# Designing a nanobody against a bacterial nucleotidyltransferase domain protein

Target, a bacterial nucleotidyltransferase domain protein: MDKTGILLSGIGKVLDSHGNIEFAYLFGSYADGNAFPASDIDIAVYLSSGPAGLNDELVLHTMLSRELKCNNVDLIMINNTRNIILLEDIIKNGKVIYDKNSPLREQFELKVFHSAIDFKFQRKVFAGR

Starting nanobody (VHH), the binder: EVQLVESGGGTVQPGGSLRLSCEVSGTGFRINFMGWDRQAPGKQRELVATISNFGRPNYADSVKGRFAISRDKDKNTVYLEMNNLKPEDTAVYYCDVRVVRDGEVGLTRSWGQGTQVTVSS

Predicted structure:
């Protein structure tokens, strides 16, 4: 198993043992193949229930940092994220690395794409294109 | 390529039982999740149950306590035991796996043609 395979296995192990993760993405330089050792490990997760609290993020980040033996994990709880352009980028350019509930993930992705189209259209109309 | 062979569907009366199975074969990938989705006429496909490569089961609320998922790692086979079946369980059931292909980072989804389960009085 190569270095990337070890990383992904470690992430998957943590997410599975957490028990409350529906799906997750790797994005940024590690997903693009442009990572170097100091690069942030960018991970987006979707929780099973409710809005994510600060404690949920801290617990998961600690679990990931411990398993991966590093402190350069950048974790996003996409249940809470309102930046539709960032969400679209994660979905389009990231890689699915955990997928407990594919129907839910696909439904979420469709909602994000529709919202991103609507947001971009409204911005063009406002600017008087 | 990922190959899926589903079996075990059919027609039963309410309160009856069925056992679905799905054997996964092929080369060039590793299995990450195995499970079952279902789709009733006019409804969206929904999760029924999954089991991770660590053996942890997960169920939709509507089937908890009535359905049981298991896997046989030696045969790459996933089973769904369905007990106390109800008319609302009537749907096409899809074996649904997530794999990582050799040399790739992300998971991809593969599913079968589906098997009909009909619960009618």
């Amino acid at each position: 198993m190569d270095k990337t395979g070890i990383l992904l296995s470690g992430i998957g192990k943590v997410l599975d043992s957490h028990g409350n993760i529906e799906f997750a993405y790797l994005f940024g330089s590690y997903a693009d193949g442009n990572a170097f050792p100091a690069s942030d490990i960018d991970i987006a997760v979707y929780l099973s229930s409710g809005p994510a609290g600060l404690n949920d993020e801290l617990v998961l980040h600690t679990m990931l940092s411990r398993e991966l033996k590093c402190n350069n994990v950048d974790l996003i709880m996409i249940n809470n994220t309102r930046n539709i352009i960032l969400l679209e980028d994660i979905i389009k350019n990231g890689k699915v690395i955990y997928d407990k509930n594919s129907p839910l993930r696909e439904q979420f992705e469709l909602k994000v794409f529709h919202s991103a189209i609507d947001f971009k259209f409204q911005r063009k109309v406002f600017a008087g294109r | 390529e990922v190959q899926l062979v589903e079996s075990g569907g059919g027609t039963v009366q309410p309160g009856g039982s069925l056992r679905l199975s799905c054997e996964v074969s092929g080369t060039g990938f590793r299995i990450n999740f195995m499970g079952w989705d279902r789709q009733a006429p006019g409804k969206q496909r929904e999760l029924v149950a999954t089991i991770s490569n660590f053996g942890r089961p997960n169920y939709a609320d509507s089937v908890k306590g009535r359905f049981a998922i298991s896997r046989d790692k030696d045969k790459n086979t996933v089973y769904l035991e369905m007990n106390n079946l109800k008319p609302e369980d009537t749907a096409v059931y899809y074996c649904d796996v997530r794999v990582v292909r050799d040399g790739e980072v992300g998971l991809t989804r593969s599913w079968g043609q589906g098997t009909q389960v009909t619960v009618s009085s």

The site centers on the target's strand from Lys95 to Asp99 and the loop residues Lys100 and Asn101. One flanking helix contributes Leu8, Gly12, Lys13 and Asp16, and another contributes Ser102, Pro103 and Glu106. The binder starts with CDR1 and CDR3 against the strand, CDR2 mainly against the Asp16 helix, and framework residues near Asn101 and Pro103.

Residues are numbered sequentially along each chain, not by an antibody scheme. All structures and binding effects described here come from computation, not measurement. Each round mutates the working design, the best so far, and is compared with it.

## CDR1 and CDR2 around the target's Lys100 and Asp16

Round 1 combines Phe33→Asn in CDR1 with Asn58→Val in CDR2, and the pair is predicted to impair binding severely. The binder's Phe33 lies against the target's Tyr98, Asp99 and Lys100, and its Asn58 also touches Lys100. The variant cannot be placed reliably, so its contacts are unknown. Trading a broad ring for a small amide plausibly removes useful surface, but either mutation could be responsible.

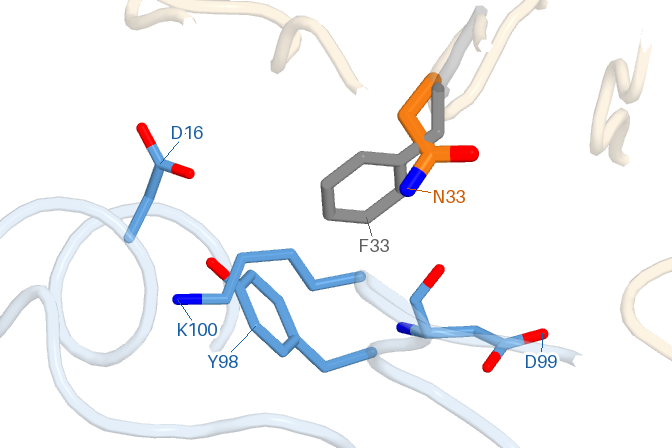
Phe33→Asn laid onto the earlier pose near the target's Tyr98, Asp99 and Lys100, with the old side chain gray, the new one orange and target residues blue. Throughout, dashed lines are the polar contacts of just the one model drawn; the text follows the consensus of the predictions, so the two can differ.

Round 2 makes Asn58→His alone, which is predicted to improve binding. Histidine keeps the contact with the target's Lys100, and its ring may offer a broader face to the lysine's long carbon chain. Elsewhere, the binder's Thr50 now touches Lys100, and Arg45 gains a hydrogen bond, involving backbone, to the target's Gln107. His58 enters the working design.

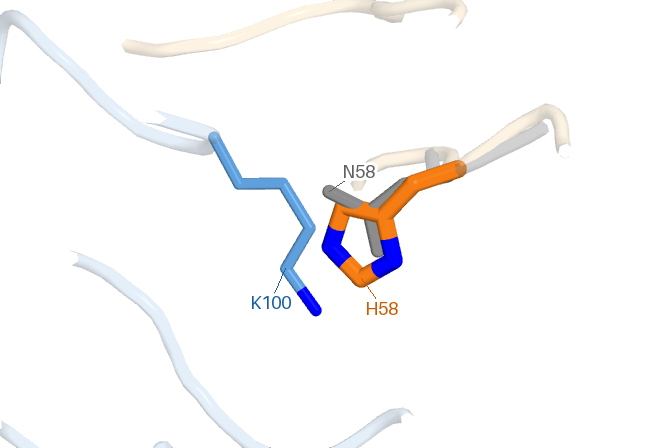
Asn58→His beside the target's Lys100.

In round 3, Phe33→Trp and Ser52→Lys together are strongly disfavored by the calculation. No dependable pose emerges. The binder's Ser52 in CDR2 had hydrogen-bonded to the target's Asp16. Lysine complements that charge but is much longer than serine, and tryptophan is bulkier than phenylalanine, so crowding at either position is a possible cause.

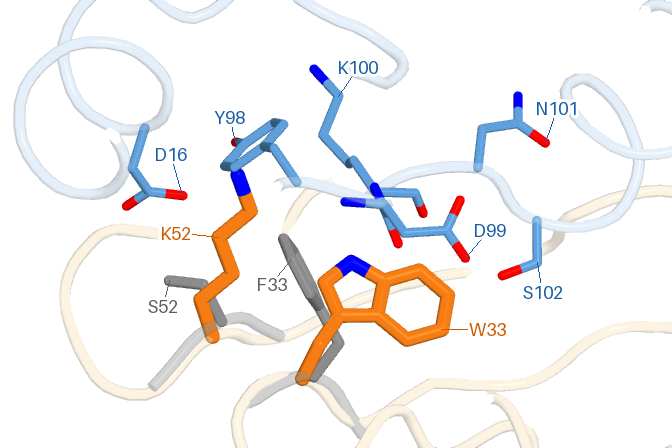
Ser52→Lys and Phe33→Trp laid onto the earlier pose near the target's Asp16, Tyr98, Asp99 and Lys100.

## CDR3 along the strand, and CDR2 beside it

Round 4 pairs Phe54→Met in CDR2 with Arg98→Gln in CDR3, and the variant is predicted to bind far more weakly. The binder's Phe54 covers the target's Gly12, Lys13 and Asp16. Its Arg98 forms a salt bridge with Asp99 and hydrogen-bonds to Ser102 and the backbone of Asp99 and Lys100. The variant's placement is too uncertain to read, but it gives up both a rigid ring and a positive charge.

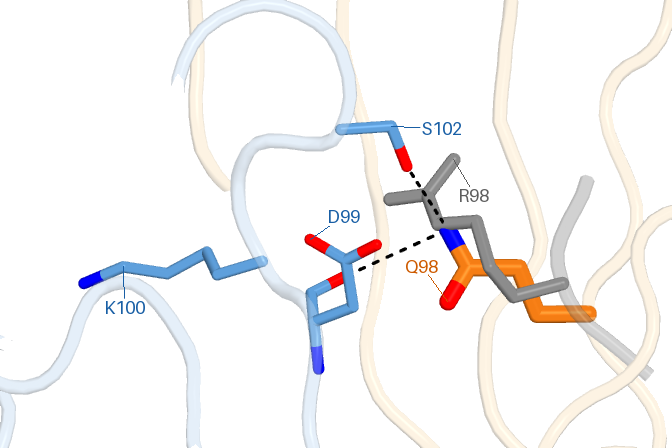
Arg98→Gln near the target's Asp99, Lys100 and Ser102.

Val100→Phe in CDR3, the only mutation of round 5, is predicted to impair binding. Valine has no consistent contact with the target, whereas phenylalanine reaches the target's Leu8 and Ile97. An aromatic ring should suit those hydrophobic residues, so the contacts do not explain the result. The working design keeps valine.

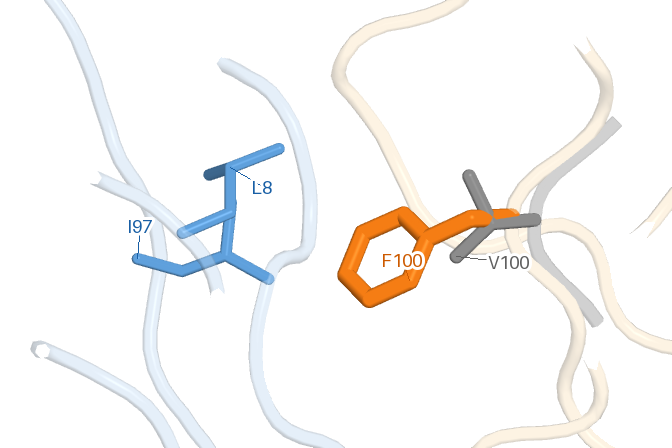
Val100→Phe beside the target's Leu8 and Ile97.

Round 6 introduces Phe33→Val and Leu107→Ala, which the calculation disfavors heavily. The binder's Leu107 in CDR3 makes a backbone-to-backbone hydrogen bond with the target's Val96 and rests against Val96, Ile97 and Tyr98. Both replacements shrink hydrophobic side chains that cover the strand, which may be why no convincing complex is found.

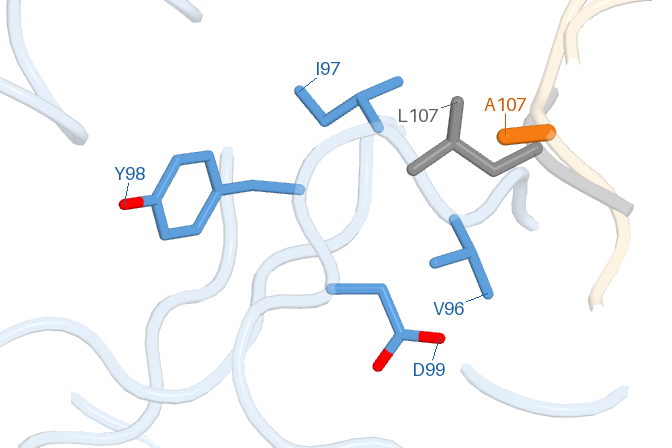
Leu107→Ala laid onto the earlier pose along the target's Val96, Ile97, Tyr98 and Asp99.

With His58→Trp and Arg98→Gln in round 7, the binder is predicted to bind much more weakly. Its pose is again unresolved. Tryptophan puts a larger ring where histidine met the target's Lys100, and glutamine cannot form a salt bridge with Asp99. Both Gln98 variants fare badly, suggesting that the charge matters, although each carries a second mutation.

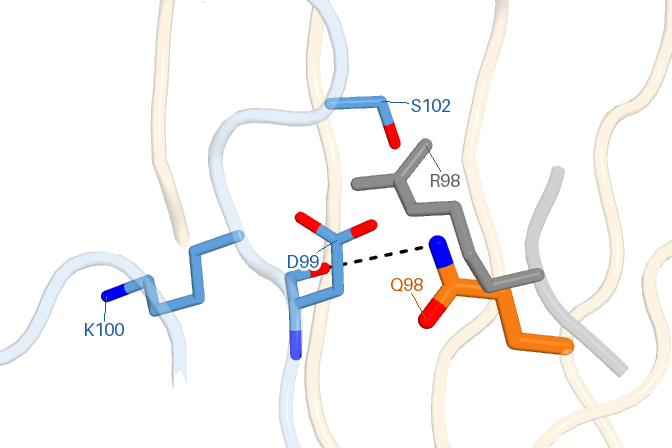
Arg98→Gln with the target's Asp99, Lys100 and Ser102.

Round 8 tests Phe54→Leu with Arg109→Ser, and the combination is predicted to impair binding greatly. The binder's Arg109 in CDR3 lies along the target's Ser102 and Pro103 and forms a salt bridge with Glu106. Serine has neither that reach nor that charge, and leucine lacks the flat face that Phe54 presents to the opposite helix. Without a trustworthy pose, these remain inferences.

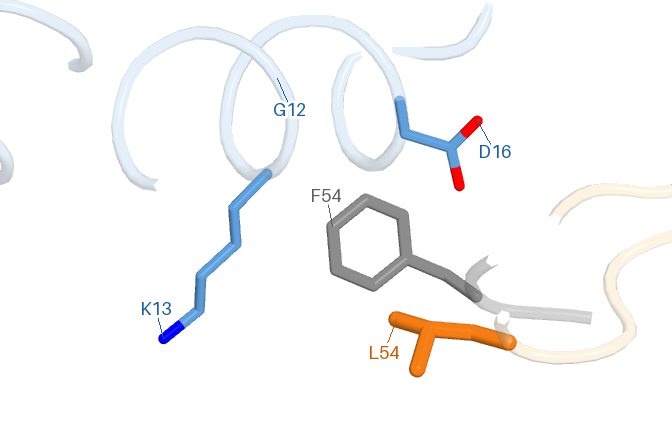
Phe54→Leu laid onto the earlier pose near the target's Gly12, Lys13 and Asp16.

## The base of CDR3 and the Asp99 region

In round 9, Asp96→Asn at the base of CDR3 is disfavored by the calculation. The aspartate only grazes the target's Ser102 and Pro103, and asparagine makes no lasting contact. Other contacts shift, however. The binder's Asp37 loses Pro103, Arg45 loses its bond to Gln107, and Leu47 moves from Asn101 to Pro103, while Arg56 gains Gly19 and Arg109 hydrogen-bonds to Ser102. The acidic side chain may therefore help indirectly, by positioning its neighbors.

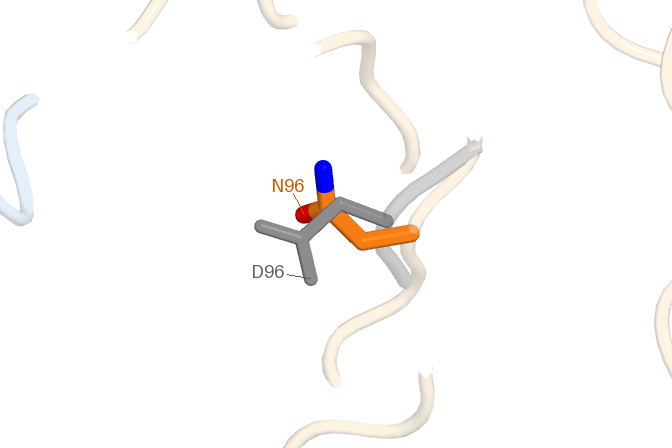
Asp96→Asn, with the old binder laid onto the new pose and no target residue close enough to draw.

Round 10 combines Arg98→Lys with Val100→Phe, and this variant is predicted to bind more tightly. Lys98 still touches the target's Asp99 and hydrogen-bonds to its backbone and to Ser102, but the salt bridge and the bond to Lys100 are gone. Phe100 again meets Leu8 and Ile97. Elsewhere, the binder's Arg45 loses its bond to Gln107, and Arg109 approaches the target's like-charged Arg105.

Because Phe100 alone was disfavored, Lys98 makes the difference in this background. Perhaps the slimmer lysine lets the ring settle better while keeping a positive charge near Asp99. Lys98 is not tested alone, and both mutations join the working design.

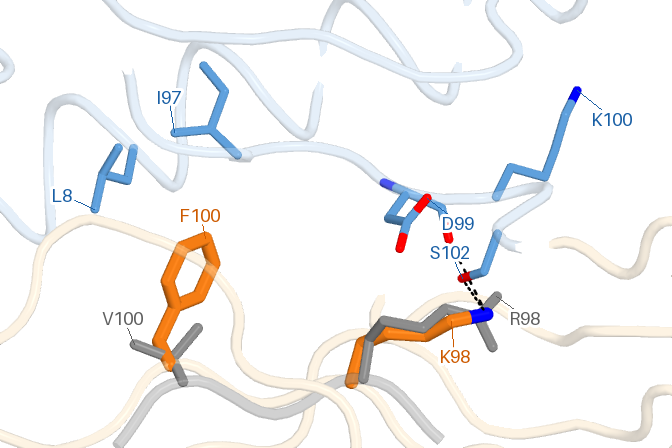
Arg98→Lys and Val100→Phe with the target's Leu8, Ile97, Asp99, Lys100 and Ser102.

## Loop positions at the edge of the interface

Pro57→Ile in CDR2, in round 11, is predicted to leave binding about the same. Neither side chain makes persistent contact with the target, which fits a position that tolerates change. Proline stays.

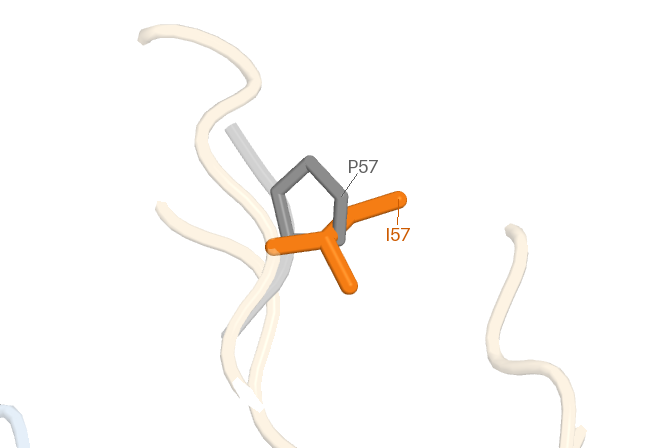
Pro57→Ile, with no target residue close enough to draw.

Round 12 brings Asn32→Gln in CDR1 and Arg101→Pro in CDR3, a pair favored by the calculation. The binder's Asn32 only brushes the target's Ile97. Glutamine, one carbon longer, hydrogen-bonds to the backbone of Ile97 and Asp99 and lies against Tyr98. Position 101 has no regular target contact before or after, although proline could stiffen the loop. The new bonds are an appealing explanation, but the two effects cannot be separated. Both mutations are carried forward.

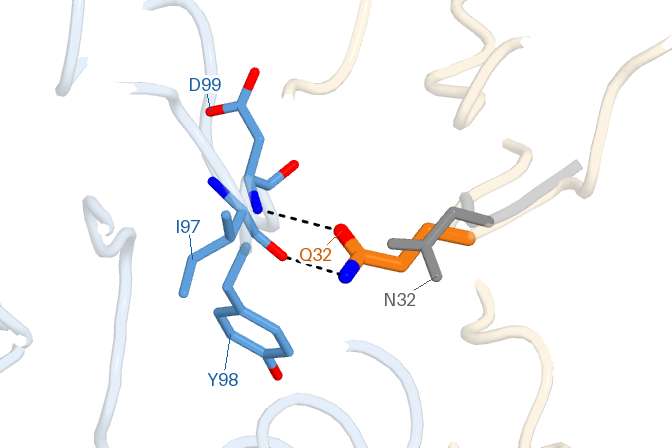
Asn32→Gln beside the target's Ile97, Tyr98 and Asp99.

## The strand edge at Val96 and the Asp16 helix

Round 13 makes Leu107→Tyr alone, and it is predicted to impair binding sharply. Tyrosine keeps the backbone bond to the target's Val96 and adds hydrogen bonds to Asp99 and Arg105, but loses leucine's contacts with Ile97 and Tyr98. The binder's Gln32 also loses its bond to Asp99, Asp37 leaves Pro103, and Gln44 loses a bond to the target's Gln107. The longer, rigid side chain seems to disturb the fit more than its new polar contacts can repay.

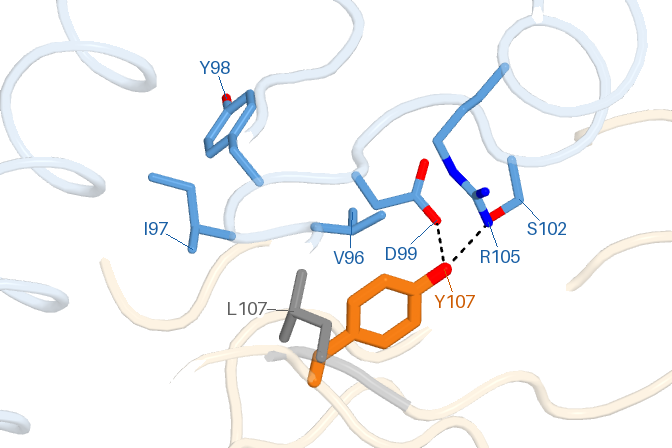
Leu107→Tyr among the target's Val96, Ile97, Tyr98, Asp99 and Arg105.

In round 14, Phe54→Leu plus Gly106→Asn gives a variant predicted to bind far more weakly. Leu54 retains the target's Lys13 and Asp16 but misses Gly12. In CDR3, Gly106 had only skimmed Lys95 and Val96, whereas asparagine rests on Lys95 and hydrogen-bonds to the Val96 backbone. Meanwhile, the binder's His58 loses a hydrogen bond it has been making to Asp16, and Lys98 loses its bond to the Asp99 backbone. Either mutation could cause these losses.

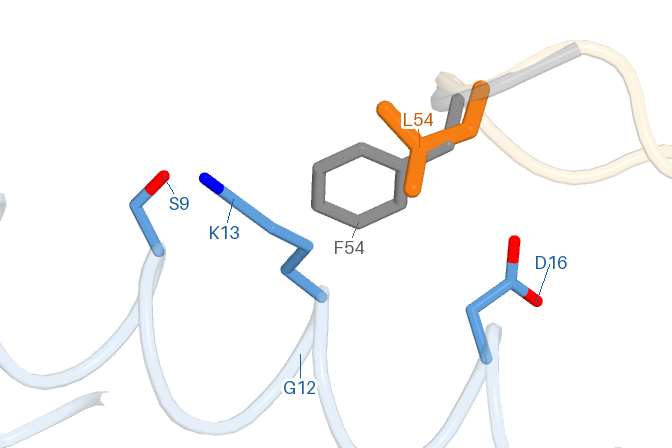
Phe54→Leu against the target's Ser9, Gly12, Lys13 and Asp16.

Gly106→Ser and Leu107→Tyr, combined in round 15, are strongly disfavored by the calculation. Ser106 makes only marginal contact with the target's Lys95. Tyr107 touches Val96 and Asp99 but again misses Ile97 and Tyr98, and this time the backbone bond to Val96 also disappears. Tyrosine alone already carries a large penalty, so this says little about serine.

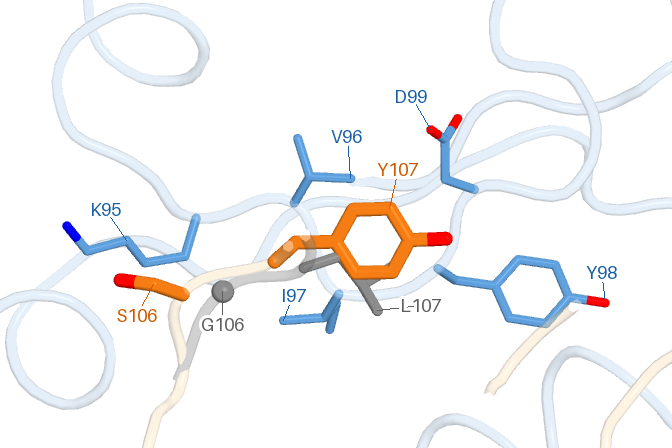
Leu107→Tyr and Gly106→Ser along the target's strand from Lys95 to Asp99.

Round 16 joins Phe54→Leu to His58→Val, and the pair is predicted to impair binding substantially. Leu54 now touches only the target's Asp16, losing Gly12 and Lys13. Val58 still meets Lys100, but its side chain cannot replace histidine's hydrogen bond to Asp16. Both changes thin the contact with that helix, which plausibly explains the result.

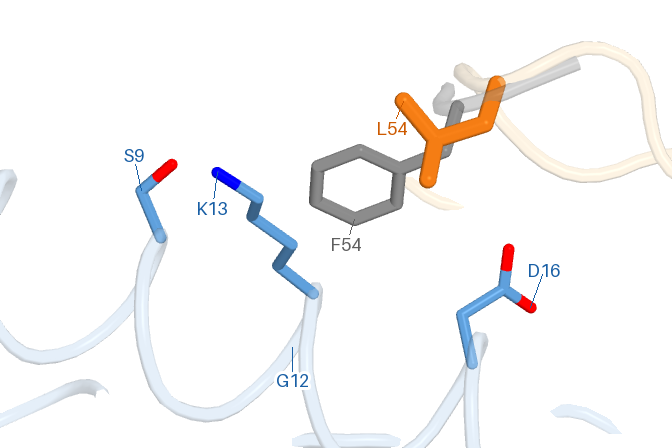
Phe54→Leu near the target's Ser9, Gly12, Lys13 and Asp16.

## What the target wants from a binder

The best design is the working design from round 12, carrying Asn32→Gln, Asn58→His, Arg98→Lys, Val100→Phe and Arg101→Pro. It is predicted to bind far more tightly than the starting nanobody, and its interface is modelled with confidence.

Its sequence: EVQLVESGGGTVQPGGSLRLSCEVSGTGFRIQFMGWDRQAPGKQRELVATISNFGRPHYADSVKGRFAISRDKDKNTVYLEMNNLKPEDTAVYYCDVKVFPDGEVGLTRSWGQGTQVTVSS

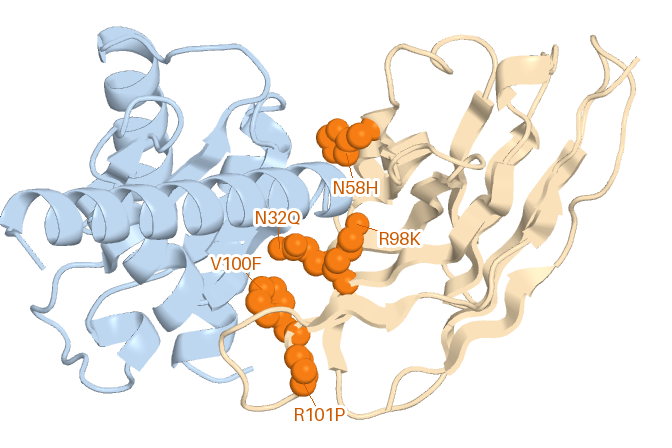
The whole final complex, with the target pale blue, the binder pale orange and side chains that differ from the start shown as orange spheres.

Along the target's strand, the predictions favor leucine at binder position 107, backbone-bonded to Val96 and covering Ile97 and Tyr98. They also favor keeping Phe33 over Tyr98 to Lys100, with Gln32, selected alongside Pro101, reaching the strand's backbone. Position 98 appears to need a positive side chain near Asp99, and Phe100 on Leu8 and Ile97 is favored with lysine there but not with arginine.

On the Asp16 helix, the favored arrangement is the flat ring of Phe54 over Gly12 and Lys13, with Ser52, Arg56 and His58 all hydrogen-bonding to Asp16. His58 also touches the target's Lys100. On the other flank, the best design keeps Arg109 paired with Glu106, framework contacts to Asn101, Pro103 and Gln107, and the binder's Asp96 in apparent support.

The predictions argue against tyrosine at 107 and asparagine at 96, each tested alone. Replacing Phe33, Ser52, Phe54 or Gly106, or removing the charge at 98 or 109, also looks risky, though that evidence comes only from paired mutations. Above all, they favor additions that preserve the existing fit along the strand, since an extra hydrogen bond or hydrophobic contact does not by itself ensure tighter predicted binding.